# Tuning a minibinder against a heavy metal transporter

The target, a heavy metal transporter from the Parcubacteria group, or possibly one domain of it: METMNITISGMHCASCSRLITMDLEDIGVVVKINEQHNTGEIVFDPGKITREKIFDQIRKTGYEARELVS

The starting binder, 94 residues long: SAREEFRRLFKEFMSLVRKIDPEYADRFEKLFKELVNNIDNEDEVIRLRKELVYLMGAFEKKYGDDPDMETIIALIFSMLRMAYLSKDVKGALQ

Structure prediction before any mutation:
Amino acid sequence: METMNITISGMHCASCSRLITMDLEDIGVVVKINEQHNTGEIVFDPGKITREKIFDQIRKTGYEARELVS
Amino acid sequence: SAREEFRRLFKEFMSLVRKIDPEYADRFEKLFKELVNNIDNEDEVIRLRKELVYLMGAFEKKYGDDPDMETIIALIFSMLRMAYLSKDVKGALQ
């Protein structure tokens, strides 16, 4: 399991985070979203899903995300 | 069927929302009908799901203490997931 920190643009409400969380869970990805800071912490298995597919899923939900370099 | 389950969820959702605020219920109904009637258009599904989520957020902010709010949230997200995963809901509300 790996952890990836992201920013998500376009989130303006609590239900926005619920939609993203639900769509990511459908591809086996767990996310904790901080709506106040427009950030998320993603936990995933890199042997099962790529970063590219995670960002594609967020894009298909209607939001843009990018990885925070730490 | 997916169509029948979607209709059942929609009826229950609309009943609970209309009891709280008929004006919000009308807005939800319009958006859901647009969603199921445009289910084959991926860009429209993305847009309409976001509009429904935004409206739900506003509704929750105004009525968040209502005892039915948790159920209303569960119902709308079940419908949003069905619309994302299945095209079988096309025309379910008309």
């Amino acid at each position: 399991m790996e952890t990836m920190n992201i920013t998500i643009s376009g989130m303006h409400c609590a239900s926005c985070s619920r939609l993203i969380t639900m769509d990511l869970e459908d591809i086996g990805v767990v996310v904790k979203i901080n709506e106040q800071h427009n950030t998320g912490e993603i936990v995933f298995d890199p042997g099962k899903i790529t970063r590219e597919k995670i960002f594609d899923q967020i894009r298909k939900t209607g939001y843009e995300a990018r990885e925070l370099v730490s | 069927s997916a169509r029948e389950e979607f209709r059942r969820l929609f009826k229950e959702f609309m009943s609970l929302v209309r009891k709280i605020d008929p004006e919000y219920a009308d807005r939800f109904e319009k958006l859901f009908k647009e969603l199921v009637n445009n289910i084959d258009n991926e860009d429209e599904v993305i847009r309409l799901r976001k509009e429904l989520v935004y409206l739900m957020g506003a509704f929750e902010k105004k009525y968040g203490d209502d005892p039915d709010m948790e159920t209303i949230i569960a119902l709308i997200f079940s419908m949003l997931r069905m619309a994302y995963l299945s095209k079988d809901v096309k025309g379910a509300l008309q």

The target's site includes a helical stretch from A14 to D26, a second around Q57 to T61, and loop residues such as C13, G62 and Y63. The binder faces it with helix 3 and helix 4.

Every complex here is modeled, and every binding outcome is a prediction from those models, not a measurement. Each step makes one replacement in the parent sequence, the best binder up to that point.

## 1. What does Y to K at position 84 do?

Prediction: The binder is predicted to bind better. On helix 4, Y84 hydrogen-bonds to the target's Q57, whereas K84 forms a salt bridge with the target's D23. A positive charge plausibly suits this acidic patch. K84 joins the parent sequence.

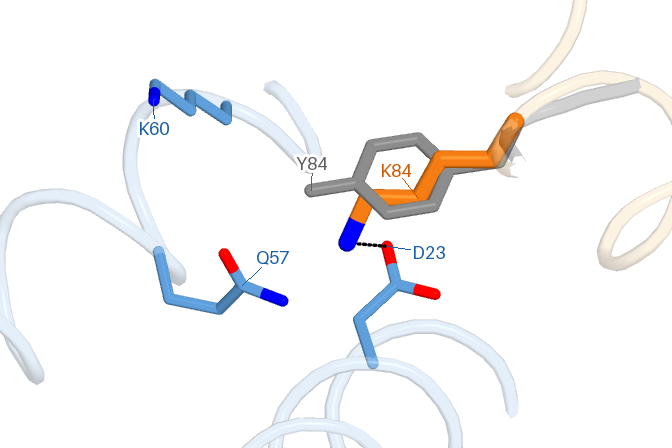
Y to K at position 84 near target D23, Q57 and K60, with the old side chain gray, the new one orange and target residues blue. Throughout, dashed lines are the polar contacts of just the one model drawn; only those that persist from model to model count as bonds in the text.

## 2. How does K to S at position 50 fare?

Prediction: The predicted effect is negative. K50, on helix 3, lies against the target's G62 and Y63 and hydrogen-bonds to the G62 backbone. Serine only grazes T61 and Y63, and seems too short to hold this loop. K50 stays.

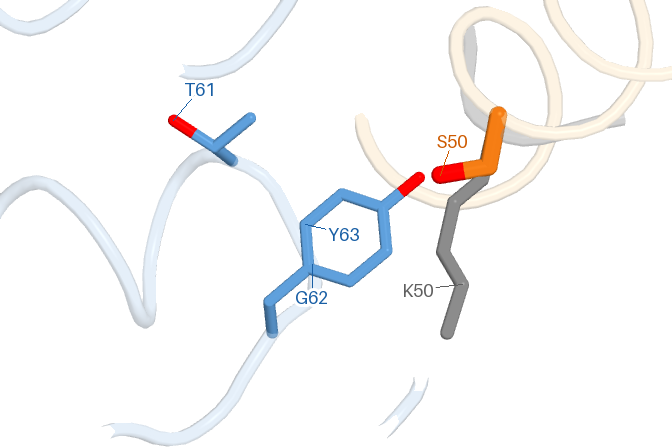
K to S at position 50, with target T61, G62 and Y63.

## 3. What about R to E at position 81?

Prediction: A large predicted loss. R81, on helix 4, rests against the target's M22 and pairs with D26. Glutamate still meets M22 but brings negative charge close to D23 and D26, so repulsion is the likely cause. The binder's K84 picks up D26, but its V53 and L80 lose contacts. R81 stays.

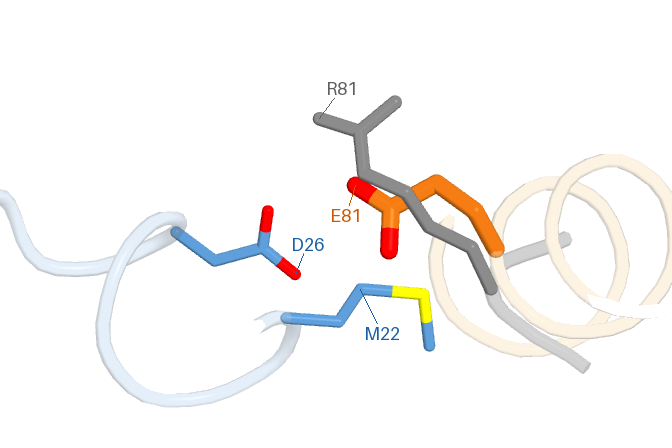
R to E at position 81, with target M22 and D26.

## 4. How does K to T at position 84 affect binding?

Prediction: This variant is expected to be a weaker binder. Short, neutral threonine gives up the salt bridge to the target's D23 and finds no stable partner. As in step 1, reach and positive charge appear to help, and K84 remains.

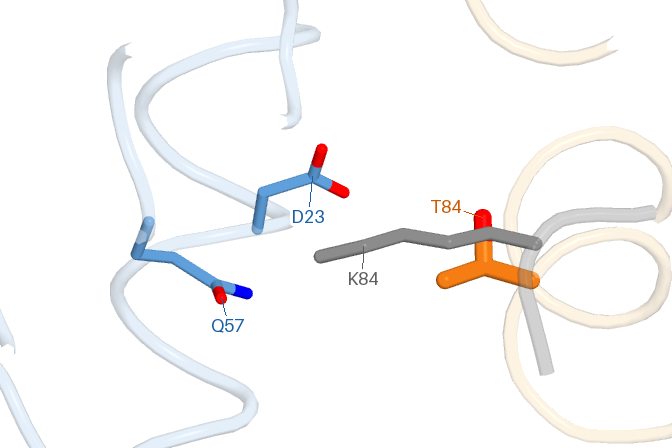
K to T at position 84, with target D23 and Q57.

## 5. What happens with G to D at position 57?

Prediction: The replacement is predicted to boost binding. G57, on helix 3, only brushes the target's C13 and S15, while aspartate settles against C13. The added contact may help, as may removing a flexible glycine from a helix. D57 enters the parent sequence, whose model now shows K84 touching the target's D23 without the salt bridge.

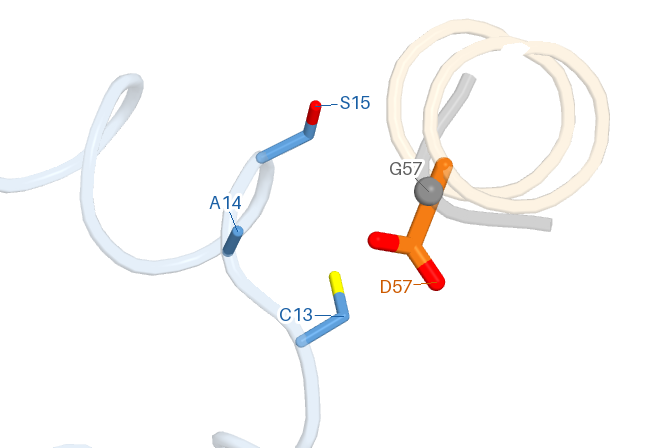
G to D at position 57, with target C13, A14 and S15.

## 6. What does I to H at position 46 do?

Prediction: The binder is predicted to bind far worse. I46, on helix 3, leans on the target's K60. Histidine keeps that contact and adds a hydrogen bond to the K60 backbone, but the binder's R49 and L80 both lose the target's L19. The ring may disturb how the helices sit. I46 stays.

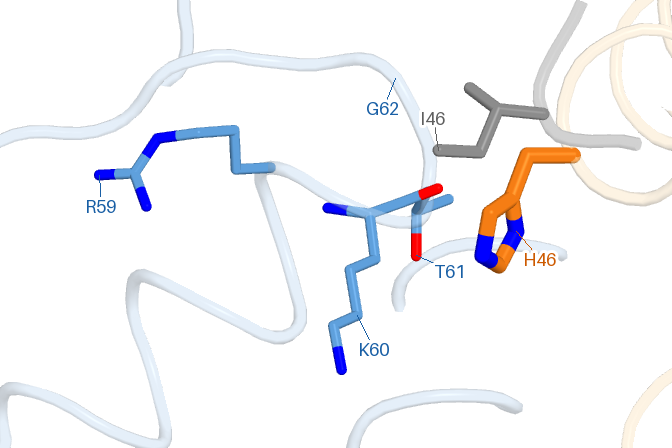
I to H at position 46, with target R59, K60, T61 and G62.

## 7. How does M to F at position 56 fare?

Prediction: The predicted effect is about neutral. M56, on helix 3, skims the target's S15, and phenylalanine skims S15 and R18. Neither engages closely, so the parent sequence keeps M56.

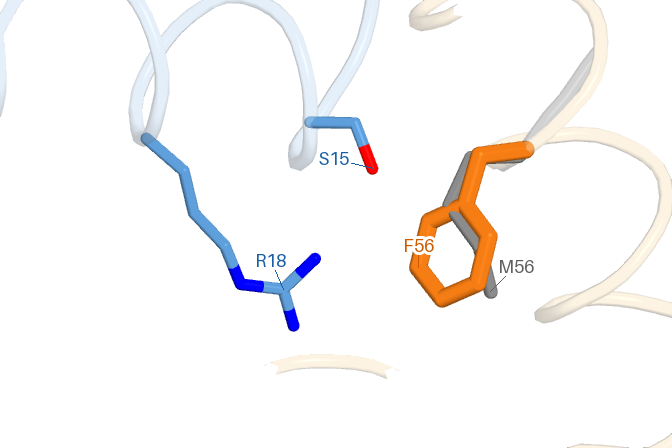
M to F at position 56, with target S15 and R18.

## 8. What about L to Y at position 80?

Prediction: This is predicted to diminish binding sharply. L80, on helix 4, sits against the target's L19. Tyrosine also reaches M22 and hydrogen-bonds to D23, but contacts shift elsewhere: the binder's K50 loses its bond to the target's G62 backbone, and its Y54 leaves the target's C16. Despite several new contacts, the larger ring seems to upset the fit. L80 stays.

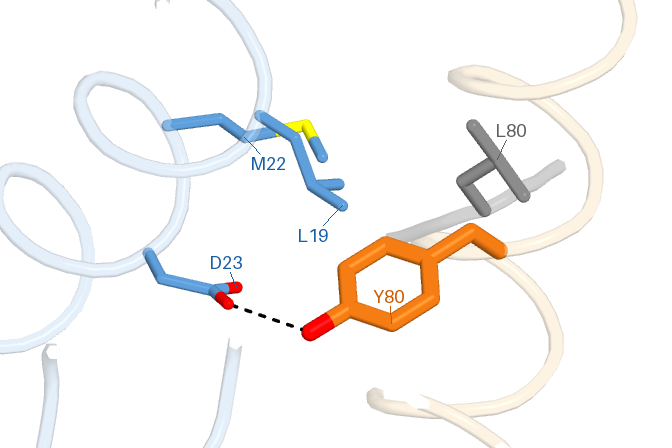
L to Y at position 80, with target L19, M22 and D23.

## 9. How does L to M at position 85 affect binding?

Prediction: Predicted binding is essentially unchanged. Both side chains only graze the target's D26 from helix 4. The binder's K84 regains its salt bridge to the target's D23, with no apparent benefit. L85 remains.

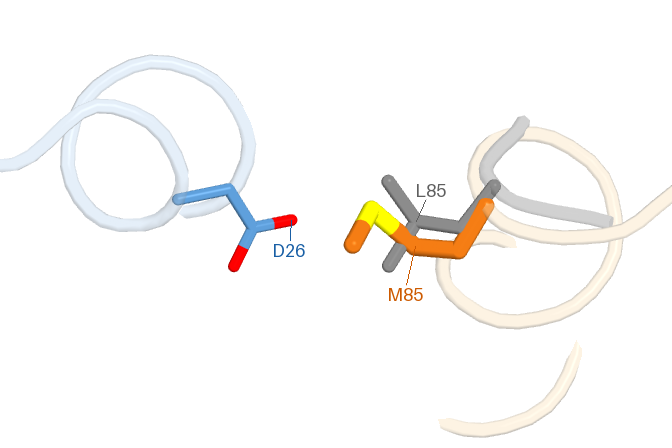
L to M at position 85, with target D26.

## 10. What happens with L to V at position 85?

Prediction: No clear gain or loss is predicted. The smaller valine makes the same glancing contact with the target's D26, suggesting that this position is peripheral. L85 is kept.

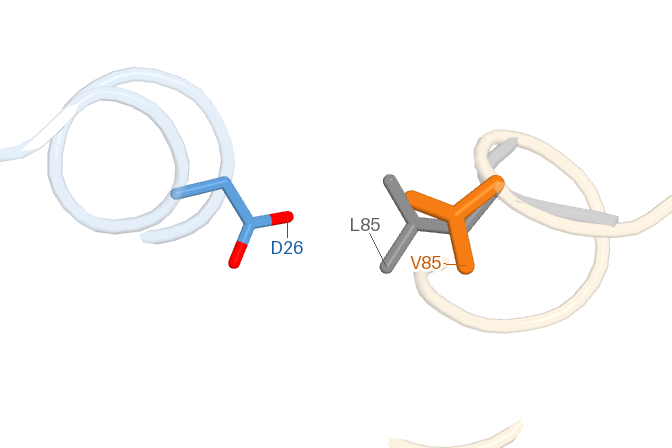
L to V at position 85, with target D26.

## 11. What does V to A at position 53 do?

Prediction: The variant is expected to bind about as well. V53, on helix 3, touches the target's S15, C16 and L19, while alanine retains only S15. The contacts do not explain why this costs so little. V53 stays.

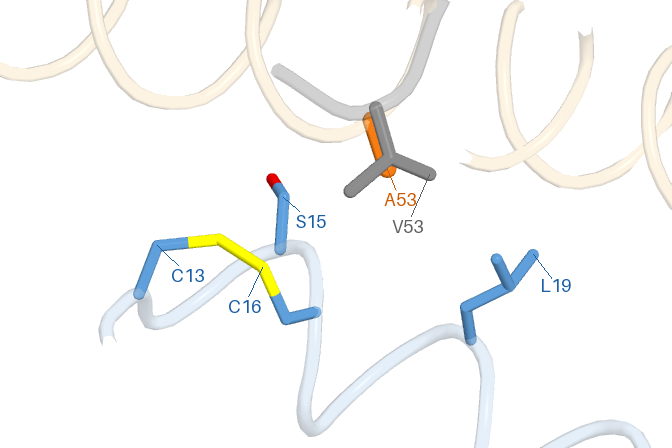
V to A at position 53, with target C13, S15, C16 and L19.

## 12. How does L to E at position 80 fare?

Prediction: The predicted effect is strongly negative. Glutamate trades leucine's close contact with the target's L19 for faint ones with L19 and M22, and the binder's V53, F77 and R81 lose contacts too. A charge probably suits this hydrophobic patch poorly. L80 remains.

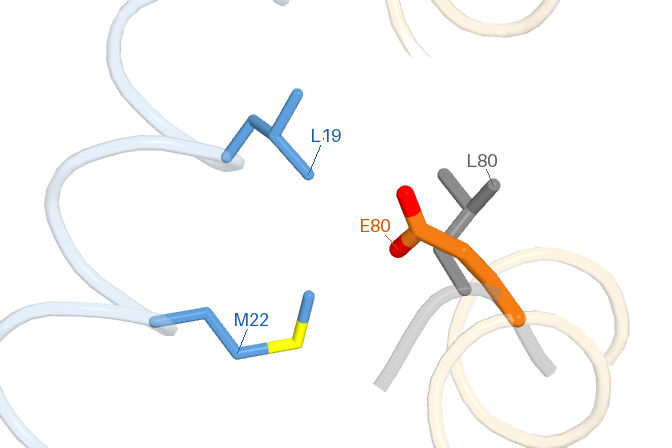
L to E at position 80, with target L19 and M22.

## 13. What about R to M at position 49?

Prediction: This is expected to be a much weaker binder. R49, on helix 3, lies along the target's L19 and forms a salt bridge with D23. Methionine has no charge and hardly reaches L19 or M22, while the binder's F77, L80 and R81 also lose contacts. Arginine appears to serve hydrophobic and acidic neighbors at once, and it stays.

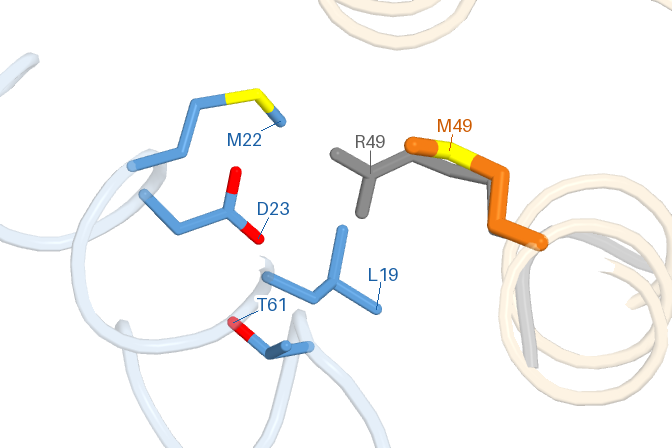
R to M at position 49, with target L19, M22, D23 and T61.

## 14. How does L to R at position 80 affect binding?

Prediction: The predicted loss is large. Leucine meets the target's L19, but the arginine variant yields no reliable bound arrangement, so its contacts cannot be read. Together with tyrosine and glutamate, this suggests a need for a modestly sized nonpolar side chain. L80 is kept.

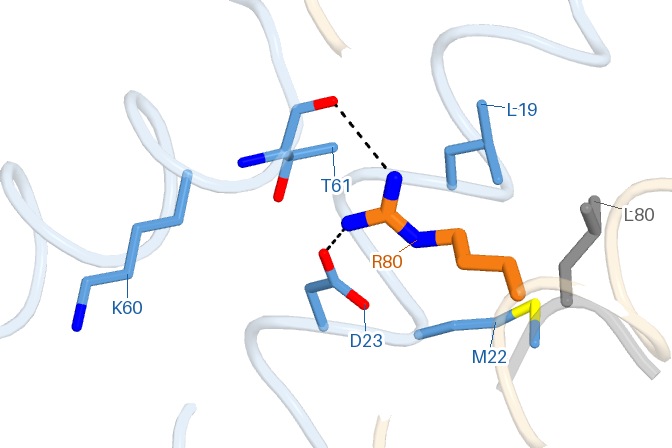
L to R at position 80, with target L19, M22, D23, K60 and T61.

## 15. What happens with I to N at position 46?

Prediction: Binding is predicted to be far worse. Asparagine swaps isoleucine's snug contact with the target's K60 for a hydrogen bond to that residue's backbone. As with histidine, the binder's R49 and L80 lose the target's L19. A polar bond seems a poor substitute, and I46 remains.

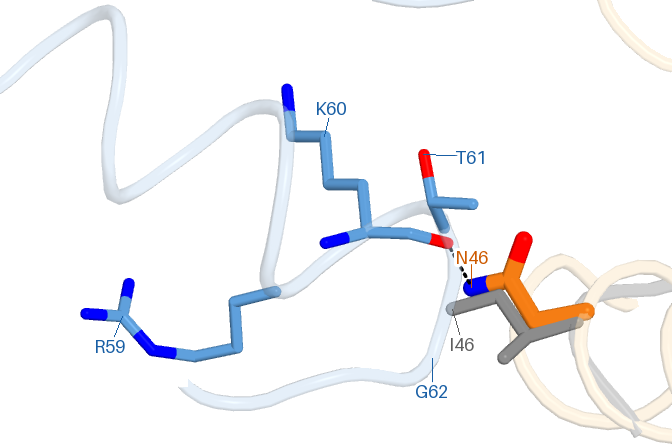
I to N at position 46, with target R59, K60, T61 and G62.

## 16. What does I to L at position 46 do?

Prediction: A large predicted loss. Leucine leaves the target's K60 for T61 and G62. It matches isoleucine in size and is similarly hydrophobic, so shape probably matters, particularly isoleucine's branch next to the backbone. I46 stays.

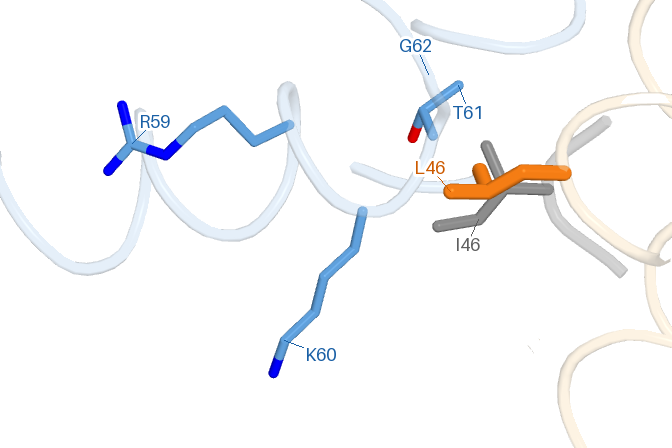
I to L at position 46, with target R59, K60, T61 and G62.

## What this target wants from a binder

The best design carries Y to K at position 84 and G to D at position 57. It is predicted to bind far better than the start, with a confidently modeled interface.

Its sequence: SAREEFRRLFKEFMSLVRKIDPEYADRFEKLFKELVNNIDNEDEVIRLRKELVYLMDAFEKKYGDDPDMETIIALIFSMLRMAKLSKDVKGALQ

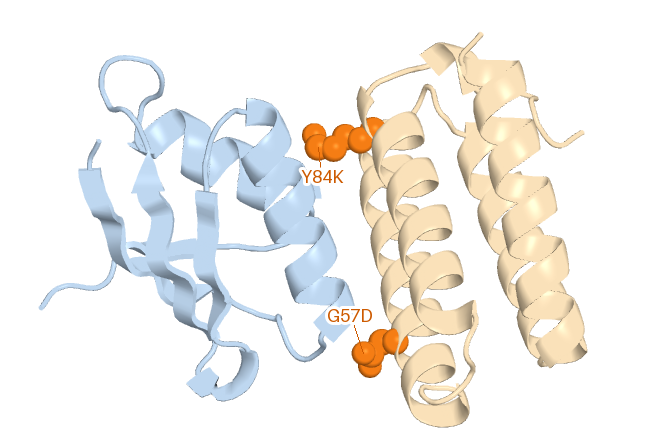
The final complex, with the target pale blue, the binder pale orange and side chains that differ from the start as orange spheres.

The predictions favor a nonpolar center flanked by long, positive side chains. The binder's L80 meets the target's L19, while its R49, R81 and K84 face the acidic D23 and D26. Along helix 3, they favor isoleucine at 46 against the target's K60, lysine at 50 against the G62–Y63 loop, and aspartate over glycine at 57 beside C13.

The binder's F77 spans the target's S15, R18, L19 and M22, and its E60 and I73 also engage R18, though none of the three is varied here. Positions 53, 56 and 85 tolerate the replacements tried.

The predictions argue against negative charge at 81, neutral replacements at 49 and 84, serine at 50, bulk or charge at 80, and even a conservative replacement at 46. At 46 and 80, a new hydrogen bond does not make up for a disturbed fit.